The target was a putative pterin-4-alpha-carbinolamine dehydratase. Its site consisted of an exposed strand edge, a neighboring helix and a loop bearing a tryptophan.

Target sequence: MKDNQLVHLQQGNCKPCEGGVAPLKRNEFQPYLDAISGWNAVDEKKIEKDFKFKNFKEALAFVDKVGEIAEKEGHHPDMYLHGWNKVKLTLSTHAIGGLSINDFILAAKVDQQSTITTLT

The starting design was an 83-residue minibinder: GLLDKLPAAIFRDEDGDPILEAFDEDGNPVIRFDLKEPTKEEMKEDPDFKEEDYAEYMEFVKEQAKNYGQYKSPEDFIEALKQ

Modelled complex:
Amino acid sequence: MKDNQLVHLQQGNCKPCEGGVAPLKRNEFQPYLDAISGWNAVDEKKIEKDFKFKNFKEALAFVDKVGEIAEKEGHHPDMYLHGWNKVKLTLSTHAIGGLSINDFILAAKVDQQSTITTLT
Amino acid sequence: GLLDKLPAAIFRDEDGDPILEAFDEDGNPVIRFDLKEPTKEEMKEDPDFKEEDYAEYMEFVKEQAKNYGQYKSPEDFIEALKQ
């Protein structure tokens, strides 16, 4: 069940969200959140995950790679590089003031990339 | 990388520490780099740390300070871009 939902997210495509569409409520987004690993909801309006890398070079390369995914999908995370080798990603859909399926699609695609570079 | 494609500037956080922030077309911050300089001793607490990591990180910090202007707030930076 989780594996099927995860594959669905990984294969999804982000689509523009226009204002006036309601954000996903907890009961609506929880199945998506359960399908991805290590992400935490904050205030029911965003999800975030912490990443740690062997060194600064790998942390910076990860930020660049996530940026490439975000440009391709047309949906951008907040990326915070800190502590020389750590990155916090925060995902939300600003146009609707909360979470959309795009946030979970992007999270799933980011996780595909990070499984190669993340060591902790 | 994406940072090079976006307007960016250095700001001071609540503790006075430098942060490099880059913004999207709508003025939302999308990338933040903490430019606070950890001591080498702090970096060595990480078991994966190598001596070249300190030099690479410090070179990055110095390069950002040279390449980006400092502003009092993101609002001041965004307003300056409109000029």

Binder Val30, Arg32 and Asp34, in the third strand, formed backbone hydrogen bonds with target Met79 and Leu81. Binder Leu2, Phe33, Tyr57 and Phe60 lay along the target helix, while several binder side chains surrounded target Trp84. All structures and all changes in binding described here were computed, and none was checked by experiment. Every mutation was in the binder.

The first variant combined p.Ile31Thr and p.Glu56Arg, and the predicted effect was negative. Binder Ile31 had rested against target Met79, which the smaller, polar threonine only grazed. The new arginine reached target Lys57, bringing two positive charges together. Either poorer packing or repulsion could account for the result.

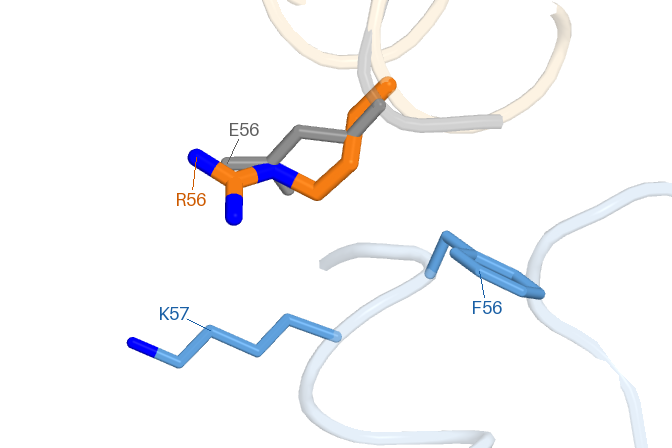
The p.Glu56Arg mutation, with the old side chain in gray, the new one in orange, and target Phe56 and Lys57 in blue. These views use one predicted model apiece and draw its polar contacts as dashes; the text goes by what most predictions agree on, which may be fewer bonds.

With p.Met58Gln, predicted affinity stayed about level with the starting design. Neither side chain at this position in the binder's second helix made lasting contact with the target, so the added polarity probably mattered little.

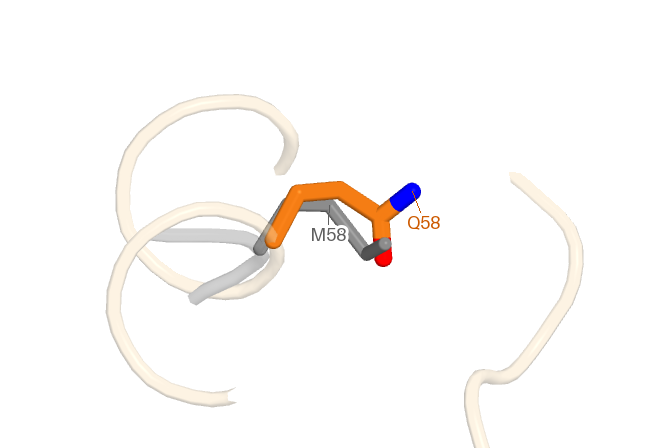
The p.Met58Gln mutation, with no target residue near enough to draw.

The pair p.Asp53Ile and p.Glu56Val was computed to be unfavorable. Isoleucine kept the contact with target Trp84 and added Asn55, but valine gave up the glutamate's faint contacts with target Phe56 and Lys57. Binder Asp46 also lost its hydrogen bond to target Asn85. Removing two acids near a lysine-rich surface may have been costly, though their effects could not be separated.

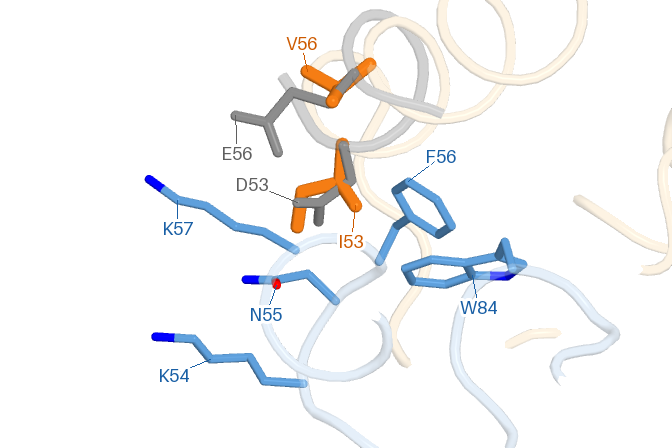
Mutations p.Asp53Ile and p.Glu56Val beside target Lys54, Asn55, Phe56, Lys57 and Trp84.

Combining p.Arg32Gln with p.Phe60Tyr had a neutral predicted effect. Glutamine lost the salt bridge to target Asp78 but preserved the backbone pairing, and binder Asp34 gained a hydrogen bond to target Tyr80. Tyrosine covered target Phe56 and Leu60, as phenylalanine had. Gains and losses may have canceled.

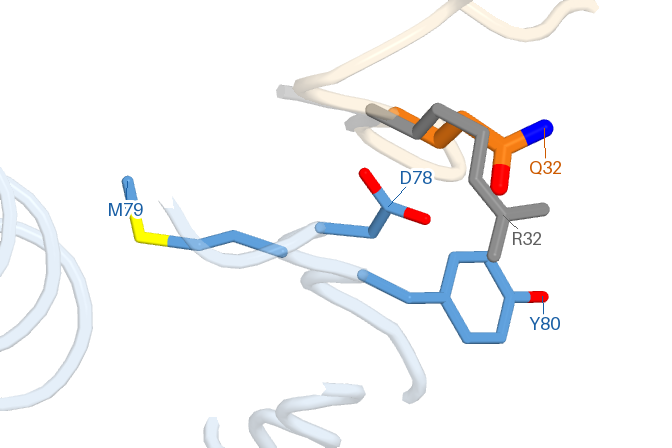
The p.Arg32Gln mutation with target Asp78, Met79 and Tyr80.

Next, p.Phe60Leu left predicted affinity essentially unchanged. The leucine stayed against target Phe56 and traded target Leu60 for Lys57, while binder Phe33 shifted from target Leu60 to Phe56. This patch seemed able to accommodate more than one hydrophobic arrangement.

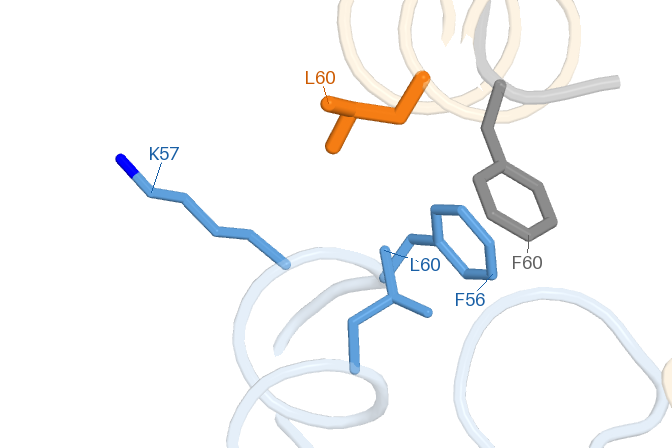
The p.Phe60Leu mutation with target Phe56, Lys57 and Leu60.

The p.Asp53Asn variant was computed to be neutral. Asparagine retained target Trp84 and also met Asn55, and binder Asp48 gained a salt bridge to target Lys52. A negative charge at binder position 53 therefore appeared dispensable, at least with a polar replacement of similar size.

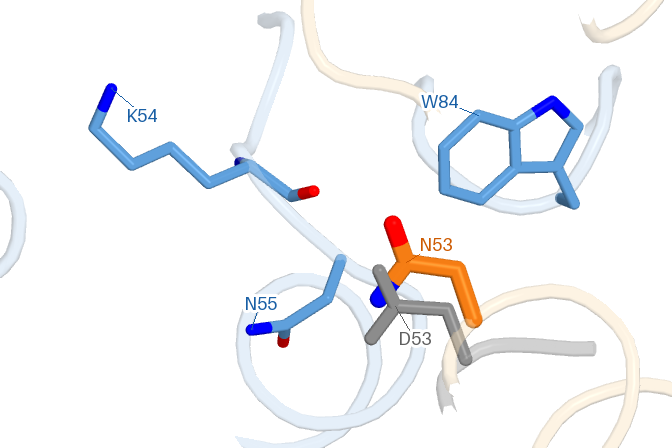
The p.Asp53Asn mutation near target Lys54, Asn55 and Trp84.

For p.Asp48Glu, there was no appreciable predicted change. Aspartate had leaned on target Lys54, whereas the longer glutamate only brushed Lys54 and Trp84. A close fit at this binder loop position was apparently unnecessary with the charge retained.

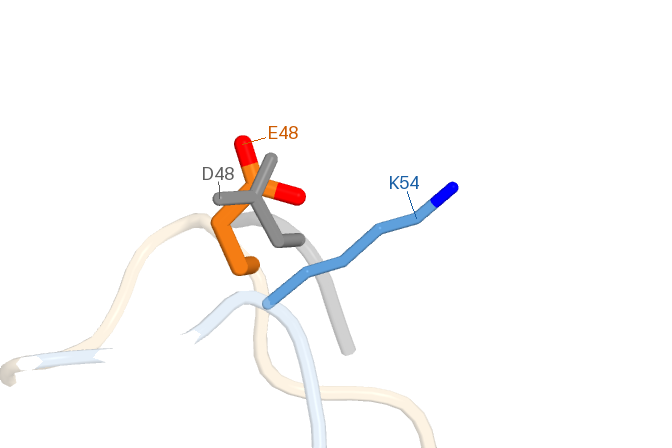
The p.Asp48Glu mutation beside target Lys54.

The p.Met43Ile variant was comparable by the score. The shorter, branched isoleucine lost methionine's contact with target Trp84, and binder Asp46 also left that ring. New contacts from binder Leu2 to target His76 and from binder Phe33 to target Val63 may have compensated.

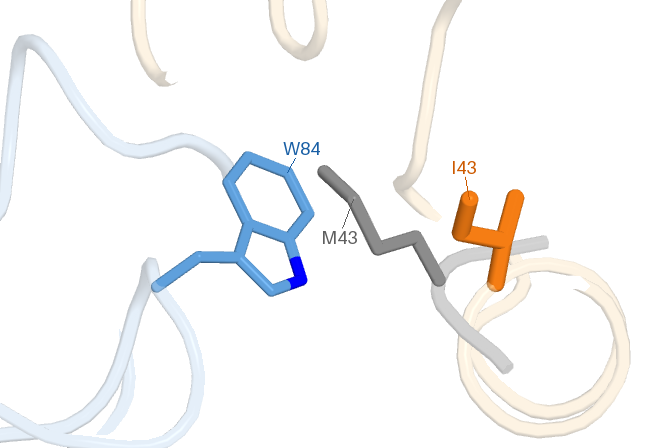
The p.Met43Ile mutation with target Trp84.

The charge reversal p.Glu52Lys gave a predicted gain. Neither side chain steadily touched the target, so the contacts did not explain it. A changed charge balance in the binder's acidic second helix was one possibility. This variant replaced the starting design as the best design so far, and its lysine was carried forward.

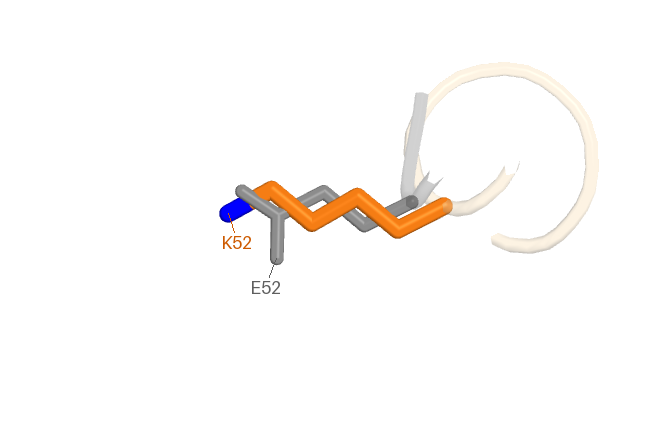
The p.Glu52Lys mutation, with no target residue within drawing range.

On that background, p.Phe33Ile made little difference to predicted affinity. Phenylalanine had spanned target Leu60 and Leu81, while isoleucine kept only Leu81. Beta-branched residues suit strands, which may have offset the shorter reach. The mutation was not retained from this variant.

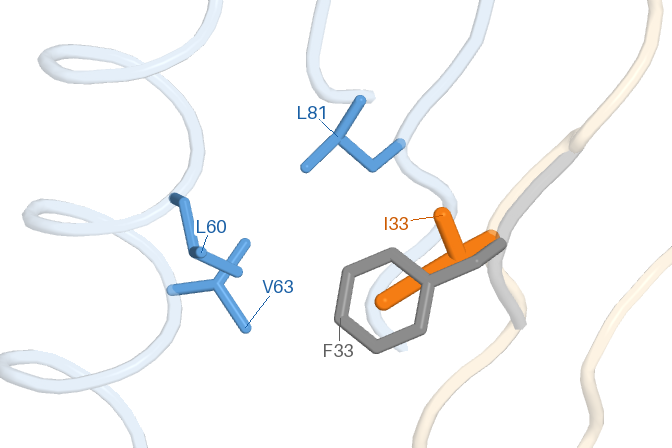
The p.Phe33Ile mutation with target Leu60, Val63 and Leu81.

The predicted effect of p.Gln70Leu was negligible. Neither residue at this binder loop position engaged the target, so the added hydrophobic surface presumably had no partner there.

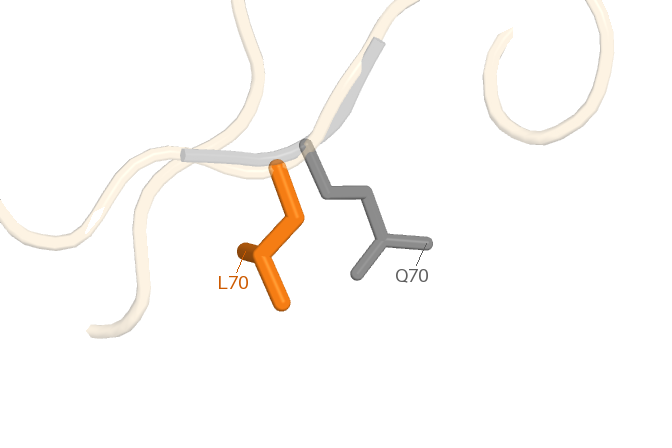
The p.Gln70Leu mutation, with no target residue close enough to show.

With p.Leu2Phe, predicted affinity was lower. Like leucine, phenylalanine lay against target Gly67 and Glu71, and it added contact with Met79 and a backbone hydrogen bond to Asp64. These extra contacts did not explain the loss, though a rigid ring may have fitted the helix surface less comfortably.

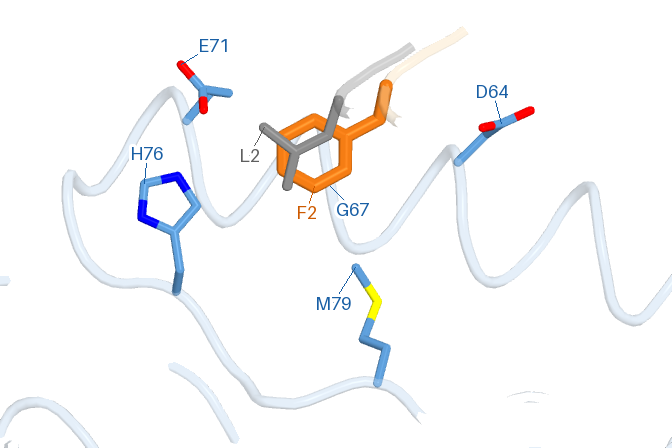
The p.Leu2Phe mutation among target Asp64, Gly67, Glu71, His76 and Met79.

The p.Pro29Tyr variant was inferior by the score. Proline had only skimmed target Asp78, whereas tyrosine pressed against it. Binder Arg32 lost its salt bridge to that aspartate, and binder Val30 lost contact with target His76. The ring may have crowded the area, or removing proline may have loosened the loop leading into the strand.

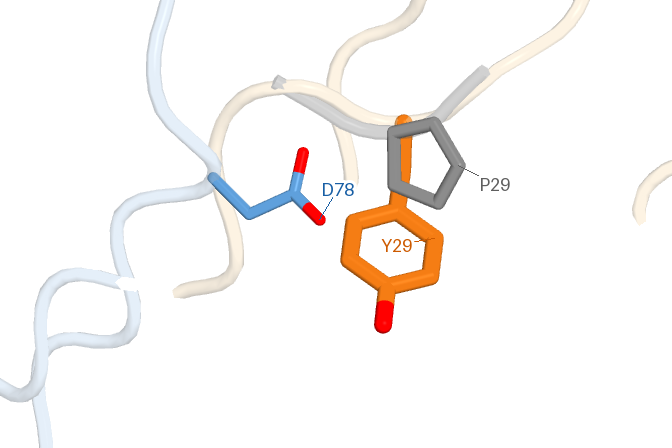
The p.Pro29Tyr mutation beside target Asp78.

Removing a hydroxyl through p.Tyr68Phe produced a predicted loss. Neither ring had a stable target contact, leaving no direct explanation at the interface. The hydroxyl may have supported the binder's own fold.

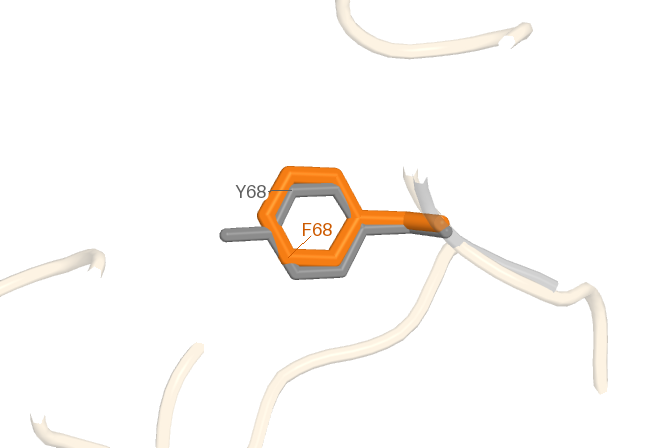
The p.Tyr68Phe mutation, with no target residue near enough to include.

After p.Phe49Leu, predicted affinity was much the same. Leucine still met target Trp84, although binder Asp53 no longer did, and binder Asp46 lost its bonds to target Lys52 and Asn85. Those polar links may have contributed little while hydrophobic contact with the tryptophan remained.

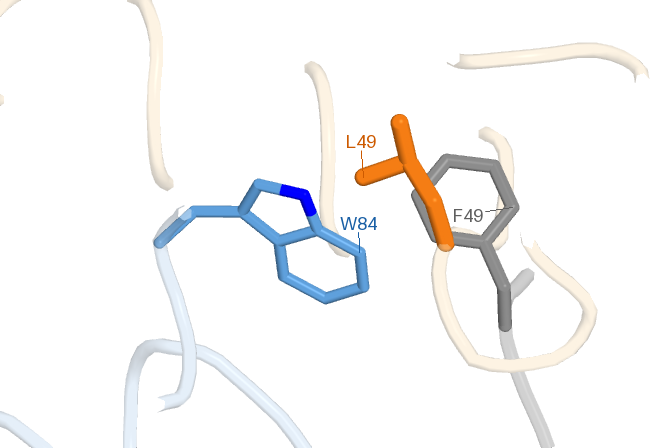
The p.Phe49Leu mutation with target Trp84.

Together, p.Phe33Ile and p.Phe60Tyr were computed to be favorable. Isoleucine again kept target Leu81 and gave up Leu60, while tyrosine maintained contact with target Phe56 and Leu60. Binder Ile31 gained target Val63, and binder Asp34 parted from target Tyr80. The isoleucine alone had been neutral on this background, as had the tyrosine when paired earlier with p.Arg32Gln. This suggested that the two fitted the hydrophobic patch better together, although the tyrosine was never tried alone. Both joined p.Glu52Lys in the best design so far.

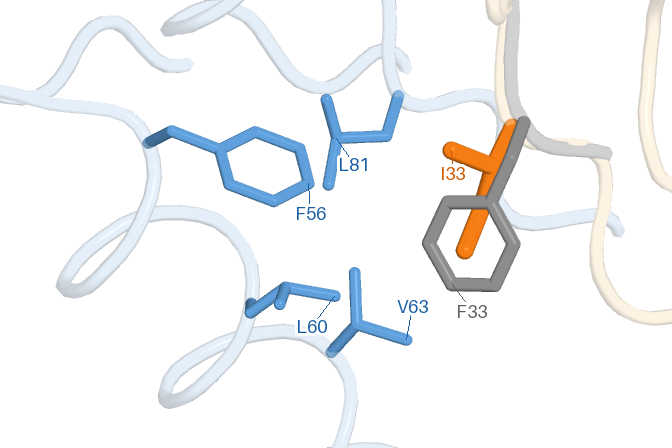
The p.Phe33Ile mutation with target Phe56, Leu60, Val63 and Leu81.

For p.Leu2Ile, the predicted effect was negative. The residue moved from target Gly67 and Glu71 to Asp64, where it formed a backbone hydrogen bond. Binder Asn28 lost contact with target His94, and binder Arg32 lost its salt bridge to target Asp78. Taken with the phenylalanine result, this implied that leucine's shape mattered beyond its hydrophobicity.

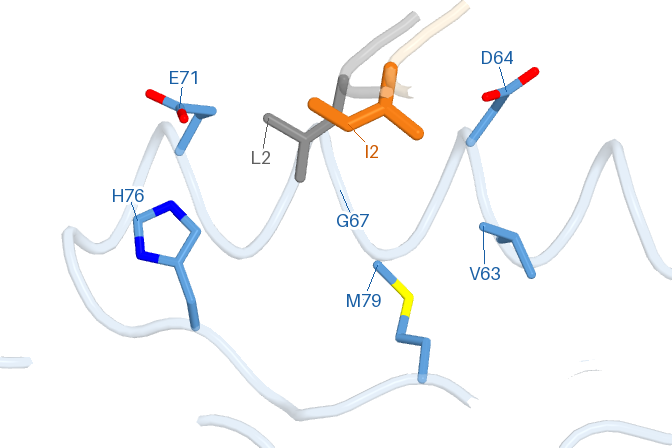
The p.Leu2Ile mutation among target Val63, Asp64, Gly67, Glu71, His76 and Met79.

The p.Pro38Leu variant had higher predicted affinity. Proline had made no persistent target contact, but leucine reached from its loop to target Trp84. Covering more of the indole ring with a nonpolar side chain was a plausible cause, though a freer backbone could also have helped. The mutation was kept.

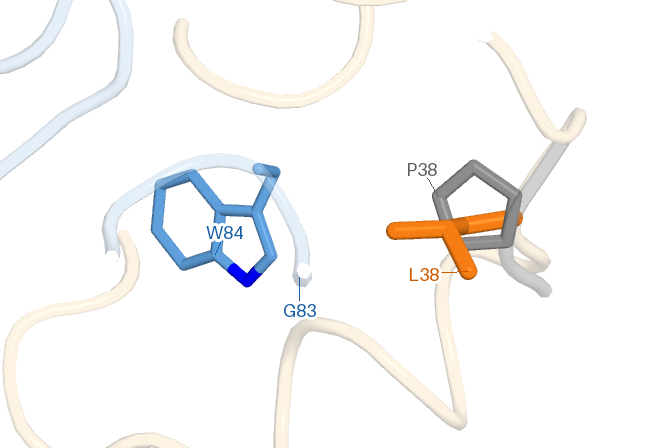
The p.Pro38Leu mutation beside target Gly83 and Trp84.

The best design overall carried p.Phe33Ile, p.Pro38Leu, p.Glu52Lys and p.Phe60Tyr. It was far superior to the starting design by the score, and its interface was predicted with confidence.

Final sequence: GLLDKLPAAIFRDEDGDPILEAFDEDGNPVIRIDLKELTKEEMKEDPDFKEKDYAEYMEYVKEQAKNYGQYKSPEDFIEALKQ

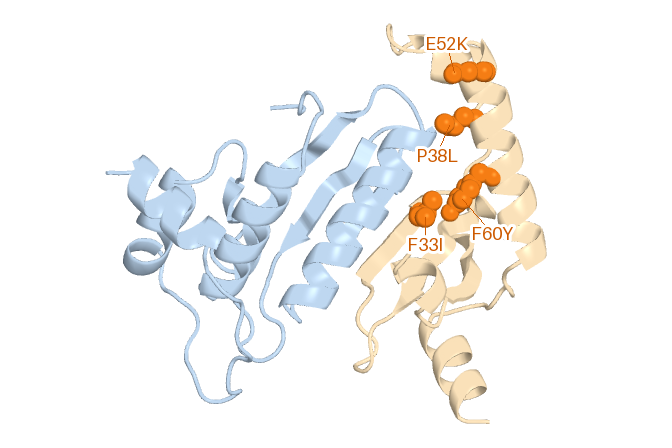
The final complex, with the target in pale blue, the binder in pale orange and side chains that differ from the start as orange spheres.

Overall, the predictions favored a binder whose strand at positions 30 to 34 paired with target Met79 and Leu81, with hydrophobic packing alongside. Binder Ile31 covered target Val63 and Met79, while binder Ile33 and Tyr60, favored as a pair, covered target Leu81, Phe56 and Leu60. Leucine was preferred at binder position 2, against target Gly67 and Glu71. Around target Trp84, the favored arrangement added binder Leu38 to the nonpolar and aromatic group of Met43, Phe49 and Tyr57. Binder Arg32 and Asp46 supplied complementary charges to target Asp78 and Lys52, although each bridge was lost in a neutral variant. Away from direct contact, the predictions preferred lysine at binder position 52 and tyrosine at 68.

They disfavored phenylalanine or isoleucine at binder position 2 and tyrosine in place of binder Pro29. With less certainty, because the mutations came in pairs, they also argued against a small polar residue at binder position 31, a positive charge facing target Lys57, and branched hydrophobic residues at binder positions 53 and 56.